# Lab notebook: an antibody Fv against UPF0235 protein HKO70_01645

Target, UPF0235 protein HKO70_01645 from Acidimicrobiia: MADPLRFEVRVRPRARSTSVGGTWGPADALVVSVTAPAVDGQGNRAVLKLLASALHVRPRQLSIASGAHHRSKVIELSDPPPGTRDRLEHLRVDPG

Starting binder, an antibody Fv with heavy chain (HC) and light chain (LC), each numbered sequentially from its first residue: VH: EVQLQQSGPELVKPGASVKVSCKASGYTFTDYAIYWVKQNHGESLEWIAYITYYRDRTFYNQKFQGKATVTLDKSSSTAFMHLNSLTSEDSAVYYCARAKDSLDFWGQGTLVTVSA VL: QAVVTQESALTTSPGETVTLTCRSSTGADLDGYYVNWVQEKPDHLFSGLIGVMNKRLPGVPARFSGSLTGDKAVLTITGAQTEDEAIYFCALIYGRGLVFGGGTKLTVL

The two are predicted to dock like this:
């Protein structure tokens, strides 16, 4: 069982389309674009669903460790598959 | 204790180049970006660039593209800024500062004077 | 045109409460930024005061606090001290950029 992985995301709400990719700010937060408002349960579920798809993990493995009511969130991935860190970096490099 | 130690003052002629260093200590260098800032005569501040340690990713203020180049030496925890083709308009105090989400610690500044 | 504006100068006295303002020049909300407050003391001594989410940064006295609503960020010094005489900048991180306000020179008599 792999140790949990934490990483930062920056949510772009009310985007024209959904996407995962690119960075925001000095911490290289992974950008997640959603069409919904970012700050409630609907927005949070959309963010976790997009991240699960982009990381090839199950949504149940992802949770919001902090920032549930903010655009800047810390995500925790439980039991990350091998290669998850490389996949995250690939997503950060890809402009989305 | 967190410290950003910058290189000493530079007095140079127009057309020359300078390299300003910023040595970090007292923290995990990989956790923070390094920002470079110019302080002009009127005490106004302008962002020049930042570099992230994770991937050596650099981002520049468009005004300083072609003027400034920022790099890291990971083995010495030192950030660098090169300024080329200096003119009197480049005379200023230059700072490095670290940020994860906030600009909490700053270097002491490096005075660059460009004089004929 | 500046992205934000600050008072150019303010005067206060020891023990007084003073507020410094950083306001969007266009009226746009500032909540999309990481808004910081930075202090410059004499001889170019810069340090962070208030960070993202109005977090008071390490070593900063409790008399400093921040707030952010809509198009305005405010730095409050509750019970100003003579050593608080300095220049205060708001600094805004947005995406891959950083902008500064013009700075407020605070004089403490």
């Amino acid at each position: 069982m792999a140790d949990p992985l934490r990483f930062e995301v920056r949510v772009r709400p009310r985007a024209r389309s959904t996407s995962v990719g690119g960075t925001w700010g000095p911490a290289d937060a992974l950008v997640v674009s959603v069409t919904a408002p970012a700050v409630d349960g609907q927005g949070n579920r959309a963010v976790l669903k997009l991240l699960a798809s982009a990381l090839h993990v199950r949504p149940r493995q992802l949770s919001i460790a902090s920032g549930a009511h903010h655009r800047s969130k810390v995500i925790e991935l439980s039991d990350p598959p091998p290669g998850t860190r490389d996949r995250l970096e690939h997503l950060r490099v890809d402009p989305g | 204790e967190v410290q950003l130690q910058q290189s000493g003052p530079e007095l140079v002629k127009p057309g020359a180049s300078v390299k300003v260093s910023c040595k970090a200590s007292g923290y995990t260098f990989t956790d923070y970006a390094i920002y470079w800032v110019k302080q002009n005569h009127g005490e106004s501040l302008e962002w020049i660039a930042y570099i992230t340690y994770y991937r050596d990713r650099t981002f520049y203020n468009q005004k300083f593209q072609g003027k400034a180049t920022v790099t890291l030496d990971k083995s010495s925890s030192t950030a660098f800024m090169h300024l080329n083709s200096l003119t009197s308009e480049d005379s200023a105090v230059y700072y490095c500062a670290r940020a994860k989400d906030s600009l909490d610690f700053w270097g002491q500044g490096t005075l660059v004077t460009v004089s004929a | 045109q500046a992205v934000v504006t600050q008072e150019s100068a303010l005067t206060t006295s020891p023990g007084e409460t003073v507020t410094l303002t950083c306001r969007s020049s266009t009226g746009a909300d500032l909540d999309g930024y990481y808004v910081n407050w930075v202090q410059e003391k004499p001889d170019h001594l810069f340090s962070g005061l208030i960070g993202v989410m109005n977090k008071r940064l390490p070593g900063v006295p409790a008399r400093f606090s921040g707030s952010l609503t809509g198009d305005k960020a405010v730095l409050t010094i509750t019970g100003a001290q003579t050593e608080d005489e300095a220049i205060y900048f708001c600094a805004l991180i947005y995406g891959r950029g950083l902008v500064f306000g013009g700075g407020t020179k605070l004089t403490v008599l």

Every verdict on binding below comes from a score computed on a predicted interface; the structures are modelled as well, and nothing here has been measured.

## 1. HC Y50→T with LC G32→F

Entry HC Y50→T, LC G32→F — predicted effect: unfavorable for binding. The starting binder remains the running best. In it, HC Y50 (CDR-H2) makes only slight contact with target G25 and P26, while LC G32 (CDR-L1) hydrogen-bonds through its backbone to target R10. The model places neither new side chain reliably. One possible reason is size: phenylalanine is far bulkier than glycine and may disturb the loop that holds the R10 bond. The pair is not separated, so the threonine may share the blame.

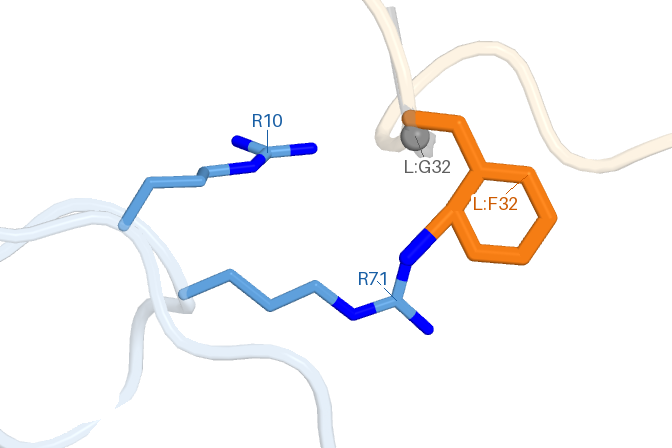
Close-up of LC G32→F near target R10 and R71, with the old side chain in gray, the new one in orange and the target's residues in blue. Here and below, any dashes link polar atoms that lie close in one sampled model; the discussion ignores those that don't recur across predictions.

## 2. HC R55→N with LC I93→T

The HC R55→N, LC I93→T variant shows reduced predicted binding to the target, so neither substitution is kept. In the running best, HC R55 (CDR-H2) forms a salt bridge with target E89, although target R92, of like charge, is also close. LC I93 (CDR-L3) rests against target P26. The mutant's contacts cannot be read with confidence. Asparagine carries no charge to pair with E89, which may contribute; threonine is also more polar than the isoleucine it replaces beside a proline.

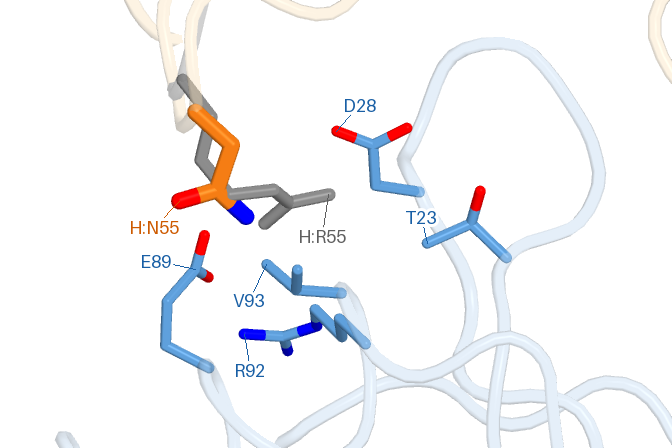
Close-up of HC R55→N, laid onto the earlier design's pose, with target T23, D28, E89, R92 and V93.

## 3. LC G32→D with LC G95→K

If LC G32→D and LC G95→K are introduced into the binder, binding to the target is predicted to stay about the same. The running best does not change. D32 keeps the backbone bond to target R10 and adds a salt bridge with target R71. K95 (CDR-L3) keeps the backbone-to-backbone bond with target G25 and now lies against target W24. Nearby, LC D29 also pairs with R71, and LC D31 gains a backbone bond to R10. Against this, HC T52 loses its hydrogen bond to target D28, HC Y54 its contact with D28, and LC R96 its hydrogen bond to target T23. Gains and losses plausibly offset each other.

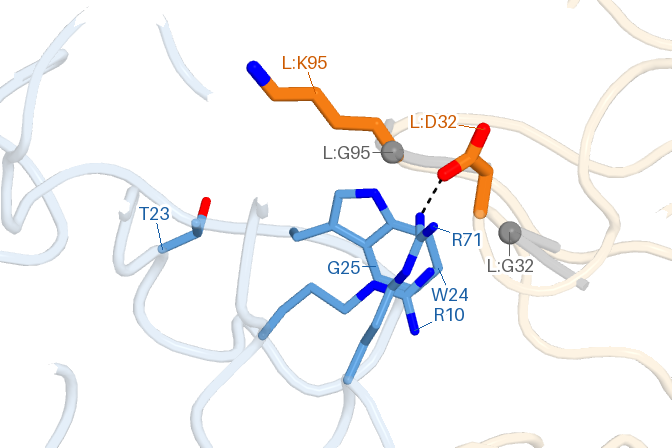
Close-up of LC G32→D and LC G95→K with target R10, T23, W24, G25 and R71.

## 4. LC I93→M with LC R96→L

It is LC I93→M with LC R96→L that is being evaluated, and the resulting binder is predicted to be looser on the target than the running best, which stands. Both positions are in CDR-L3. Before the change, I93 touches target P26 and R96 hydrogen-bonds to target T23. Afterwards the modelled placement is too uncertain to interpret. Leucine cannot form a side-chain hydrogen bond, so the loss of the T23 bond is a likely factor, though methionine at 93 may matter too.

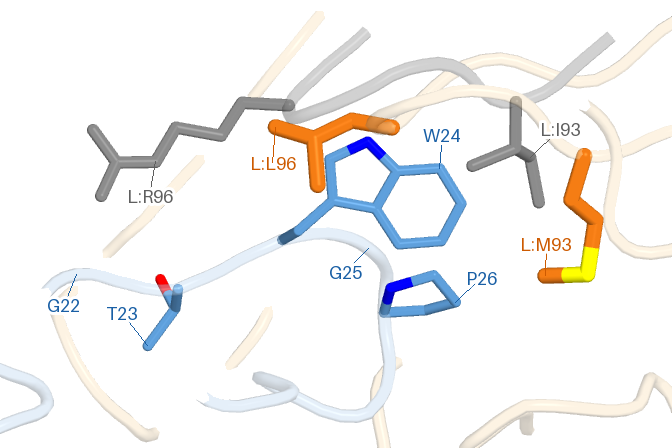
Close-up of LC I93→M and LC R96→L with target G22, T23, W24, G25 and P26.

## 5. HC Y54→W with HC R55→E

Entry HC Y54→W, HC R55→E — predicted effect: unfavorable for binding. The running best is unchanged. These CDR-H2 neighbors begin with Y54 against target A27 and D28, and R55 in its salt bridge with target E89. No trustworthy pose emerges for the mutant. Glutamate reverses the charge at 55, so it would be expected to repel E89 rather than attract it. Whether tryptophan at 54 also costs something cannot be told from this pair.

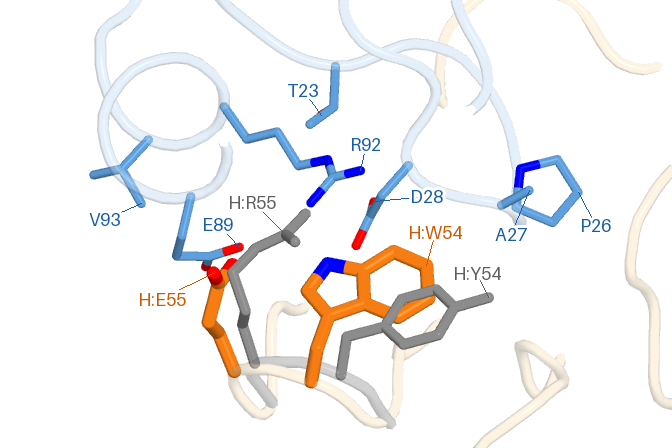
Close-up of HC Y54→W and HC R55→E, laid onto the earlier design's pose, with target T23, P26, A27, D28, E89, R92 and V93.

## 6. HC R57→W with LC I93→W

The HC R57→W, LC I93→W variant shows reduced predicted binding to the target, and the running best is retained. HC R57 (CDR-H2) starts with only glancing contact to target T23, D28, E89, R92 and V93; LC I93 again lies against target P26. The model does not settle on where either tryptophan goes. A side chain much larger than isoleucine may be hard to fit beside P26, but the two tryptophans arrive together and their effects cannot be divided.

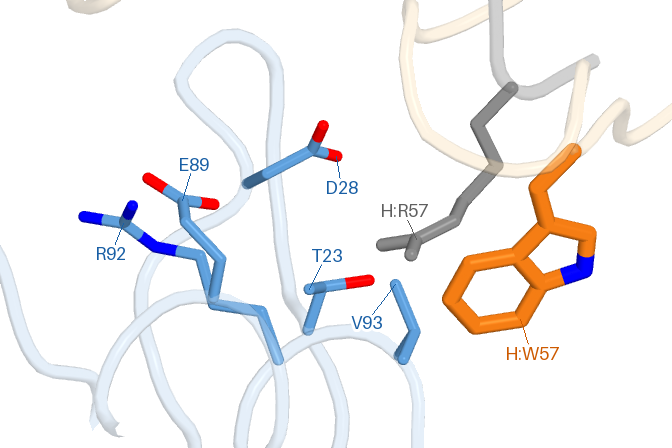
Close-up of HC R57→W with target T23, D28, E89, R92 and V93.

## 7. HC A99→L with LC Y94→R

If HC A99→L and LC Y94→R are introduced into the binder, binding to the target is predicted to weaken. Neither is carried forward. HC A99 (CDR-H3) is a small residue resting on target P26, and LC Y94 (CDR-L3) has slight contact with target W24. The new contacts are not dependable enough to describe. Leucine's extra bulk could crowd the P26 contact, while arginine gives up tyrosine's aromatic ring next to W24; either could explain the result.

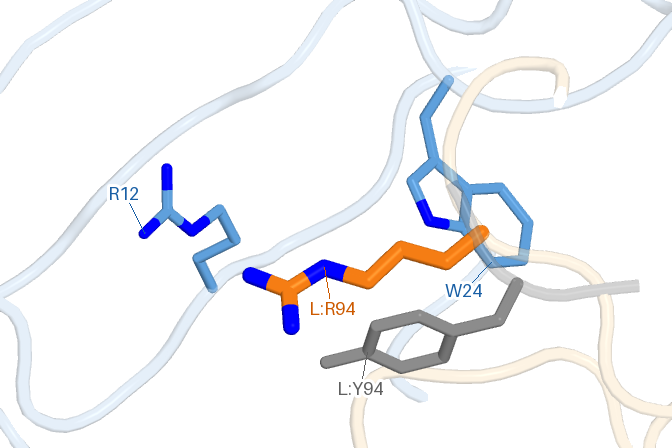
Close-up of LC Y94→R with target R12 and W24.

## 8. LC L30→F with LC M53→G

It is LC L30→F with LC M53→G that is being evaluated, and the resulting binder is predicted to be looser on the target than the running best, which remains in place. LC L30 (CDR-L1) has no steady target contact to begin with. LC M53 (CDR-L2) lies against target H70. Glycine has no side chain with which to cover H70, so that loss is the more readable explanation, but the mutant's pose is uncertain and the phenylalanine is not tested alone.

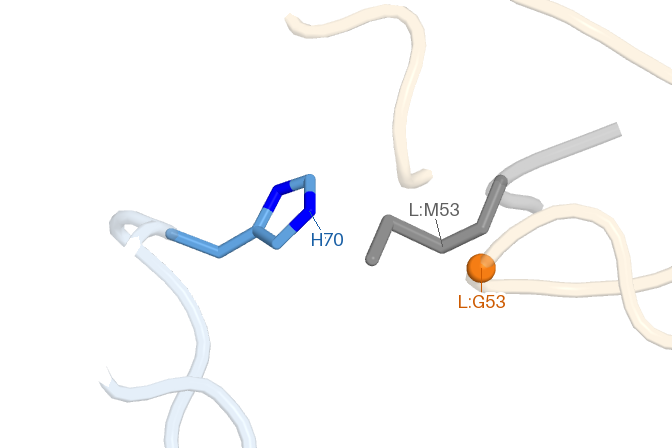
Close-up of LC M53→G with target H70.

## 9. HC A99→D with LC Y94→Q

Entry HC A99→D, LC Y94→Q — predicted effect: unfavorable for binding. The running best is still the starting binder. The same two positions change as in mutant 7, with different chemistry: a charged residue replaces the alanine on target P26, and a polar, non-aromatic one replaces the tyrosine near target W24. Again the model gives no firm placement. An acid facing a nonpolar proline is a plausible cost, but the contribution of each substitution stays unresolved.

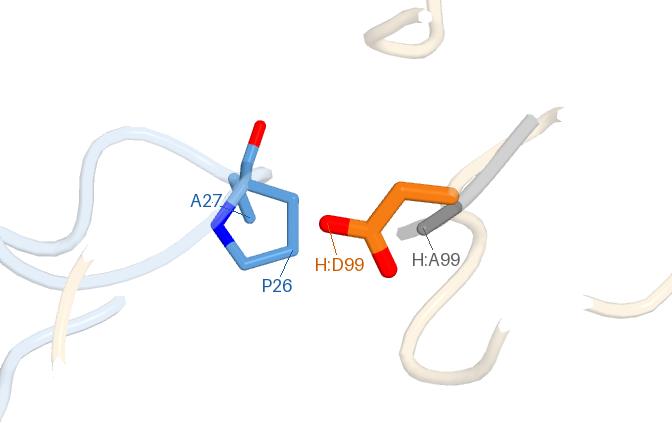
Close-up of HC A99→D, laid onto the earlier design's pose, with target P26 and A27.

## 10. LC G32→D with LC G95→D

The LC G32→D, LC G95→D variant shows improved predicted binding to the target and becomes the running best, so both aspartates carry forward. D32 keeps the backbone bond to target R10 and adds a salt bridge with target R71. D95 lies against target W24, and its side chain hydrogen-bonds to the backbone of target G25. HC Y50 now rests on target P26, while HC T52 and Y54 lose their contacts with target D28. Mutant 3 shares G32→D and differs only in having lysine at 95, so the comparison favors aspartate over lysine there, perhaps through this side-chain bond.

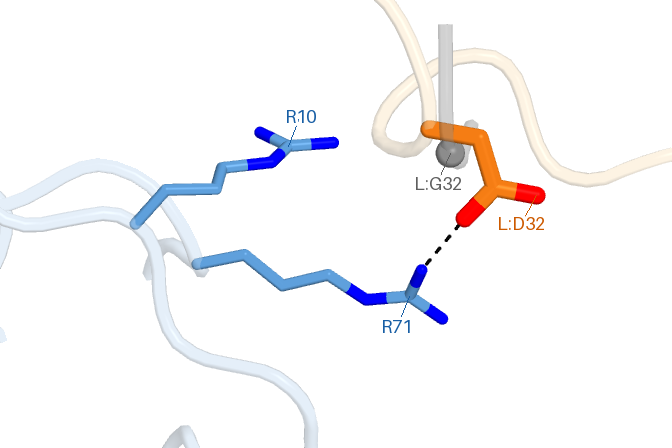
Close-up of LC G32→D with target R10 and R71.

## 11. HC R55→D with LC D29→W

If HC R55→D and LC D29→W are introduced into the binder, binding to the target is predicted to weaken. Mutant 10 stays the running best. There, HC R55 bridges to both target D28 and E89; in the new model, D55 sits near D28 with the same negative charge. LC D29 gives up a slight contact with target R71, and W29 finds no steady one. HC Y54 regains contact with D28, evidently without making up the difference. Charge repulsion at 55 is the likeliest reason, though the pair is not separated.

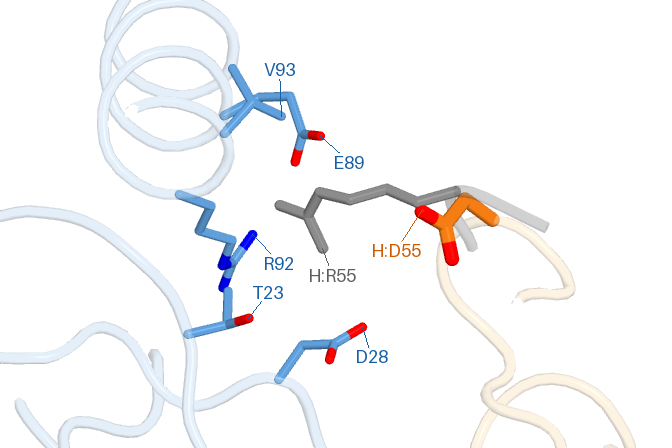
Close-up of HC R55→D with target T23, D28, E89, R92 and V93.

## 12. HC K100→R with LC D31→Y

It is HC K100→R with LC D31→Y that is being evaluated, and the resulting binder is predicted to be tighter on the target than the running best. It takes over that role, and both substitutions are kept. HC R100 (CDR-H3) holds the contact with target A27 that lysine had and adds a salt bridge with target E8. LC Y31 (CDR-L1) keeps the backbone bond to target R10, gains another to R71, and lays its side chain against R71. The new charge pair and the added aromatic surface may both help; their shares are unknown.

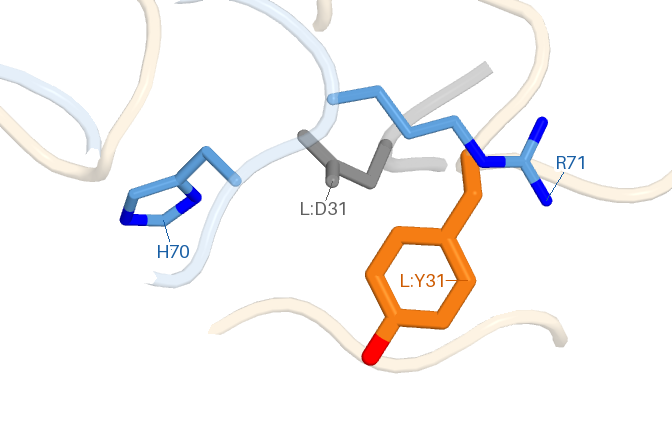
Close-up of LC D31→Y with target H70 and R71.

## 13. HC R100→G with LC D32→G

Entry HC R100→G, LC D32→G — predicted effect: strongly unfavorable for binding, a large drop. Mutant 12 remains the running best. G100 retains only a backbone-to-backbone bond with target A27 and loses the salt bridge with target E8. G32 has a backbone bond to target R10 but no longer pairs with target R71, and LC D29 loses its own salt bridge with R71. HC A99 regains contact with target P26. Removing charged side chains from both chains at once fits the size of the fall.

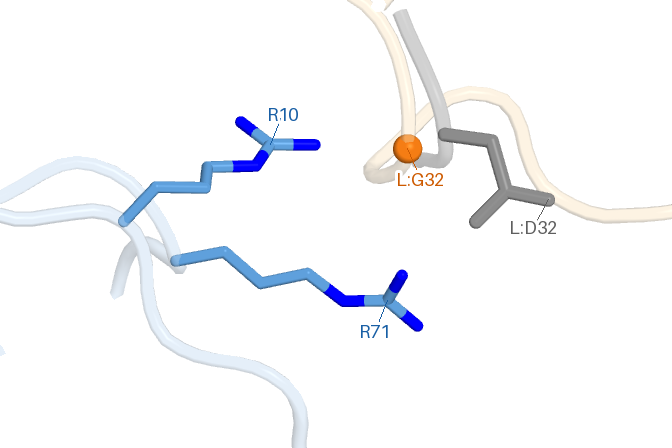
Close-up of LC D32→G with target R10 and R71.

## 14. HC Y54→F with HC D56→G

The HC Y54→F, HC D56→G variant shows essentially unchanged predicted binding to the target, and the running best stays. F54 keeps the contact with target D28 but, lacking tyrosine's hydroxyl, loses the hydrogen bond to target E89. HC position 56 has no steady target contact before or after. HC T52 now touches target P26, which may help to balance the lost bond.

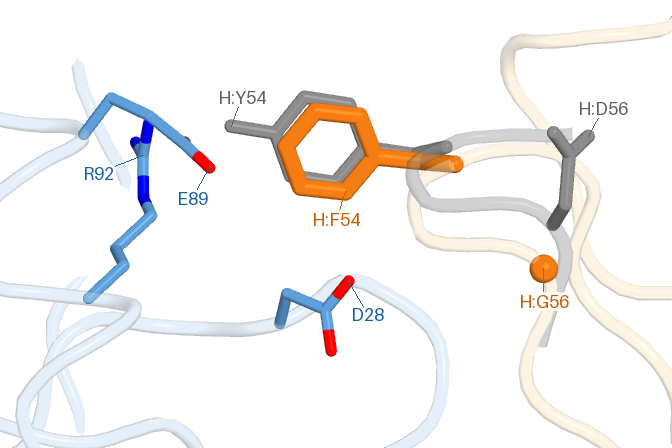
Close-up of HC Y54→F and HC D56→G with target D28, E89 and R92.

## 15. HC Y54→F with LC K55→S

If HC Y54→F and LC K55→S are introduced into the binder, binding to the target is predicted to stay about the same. Nothing is carried forward. F54 again loses the bond to target E89, and here it has only light contact with D28 and E89. LC position 55 (CDR-L2) makes no steady target contact with either residue. The contacts alone would suggest a small loss, and they do not explain why none is predicted.

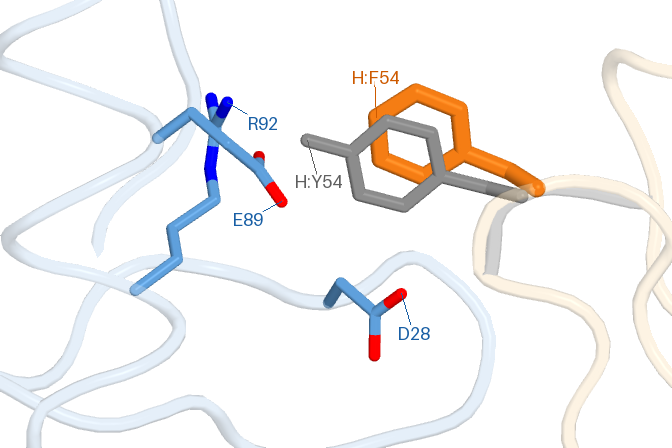
Close-up of HC Y54→F with target D28, E89 and R92.

## 16. HC T52→S with HC Y54→F

It is HC T52→S with HC Y54→F that is being evaluated, and the resulting binder is predicted to be tighter on the target than the running best, which it replaces. F54 now lies across target P26, A27 and D28. The side chain of HC Y50 hydrogen-bonds to the backbone of P26, HC R55 gains a backbone bond to D28, and LC Y94 settles against target W24. S52 itself has no steady contact, and R55 loses its salt bridges with D28 and E89. The wider nonpolar contact of F54 may outweigh those losses. Since F54 is neutral in mutants 14 and 15, its pairing with S52 may matter, though S52 is never tried alone.

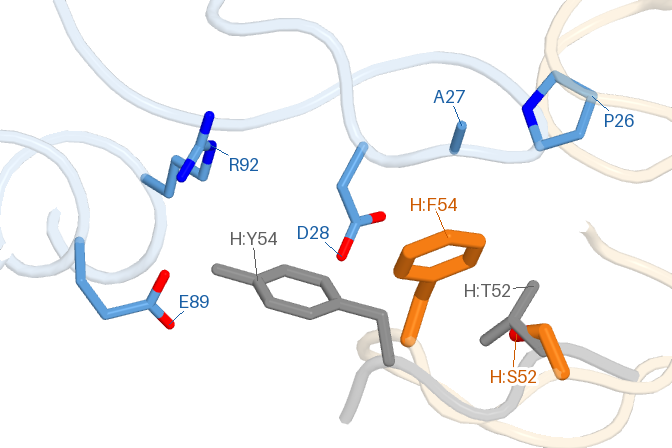
Close-up of HC T52→S and HC Y54→F with target P26, A27, D28, E89 and R92.

## The overall best

Mutant 16 is the overall best, predicted to be far better than the starting binder, with a modelled interface of moderate confidence. It carries HC S52, F54 and R100, and LC Y31, D32 and D95: VH: EVQLQQSGPELVKPGASVKVSCKASGYTFTDYAIYWVKQNHGESLEWIAYISYFRDRTFYNQKFQGKATVTLDKSSSTAFMHLNSLTSEDSAVYYCARARDSLDFWGQGTLVTVSA VL: QAVVTQESALTTSPGETVTLTCRSSTGADLYDYYVNWVQEKPDHLFSGLIGVMNKRLPGVPARFSGSLTGDKAVLTITGAQTEDEAIYFCALIYDRGLVFGGGTKLTVL

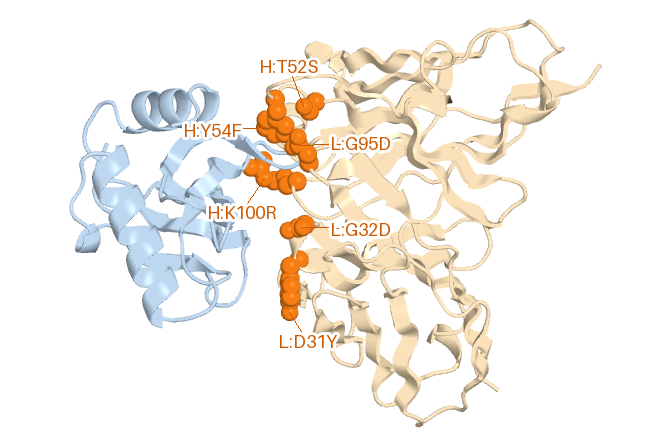
The whole final complex, with the target in pale blue, the binder in pale orange and the side chains that differ from the start as orange spheres.

## What this target wants from a binder

The predictions favor a binder that answers the target's charges and covers its P26 region. LC 32 favors aspartate, which pairs with target R71; phenylalanine and a return to glycine both appear in weaker mutants. HC 100 favors arginine, facing target E8. LC 95 favors aspartate over lysine, the clearest comparison in the series. LC 31 appears to suit tyrosine against R71.

Around P26, the predictions favor keeping HC A99 small and uncharged and LC I93 as isoleucine; HC 54 accepts phenylalanine, best seen alongside S52. LC Y94 is best left aromatic near target W24, and LC M53 left in place over G67 and H70. HC R55 is best kept: asparagine, glutamate and aspartate all accompany weaker predictions, even though the final model replaces its salt bridges with hydrogen bonds to T23 and D28. LC R96 also merits keeping, as it pairs with D28 in that model.

The main things to avoid are acids facing D28 and E89, and the loss of charged partners for E8 and R71. Most substitutions are tested in pairs, so these single-position lessons remain tentative.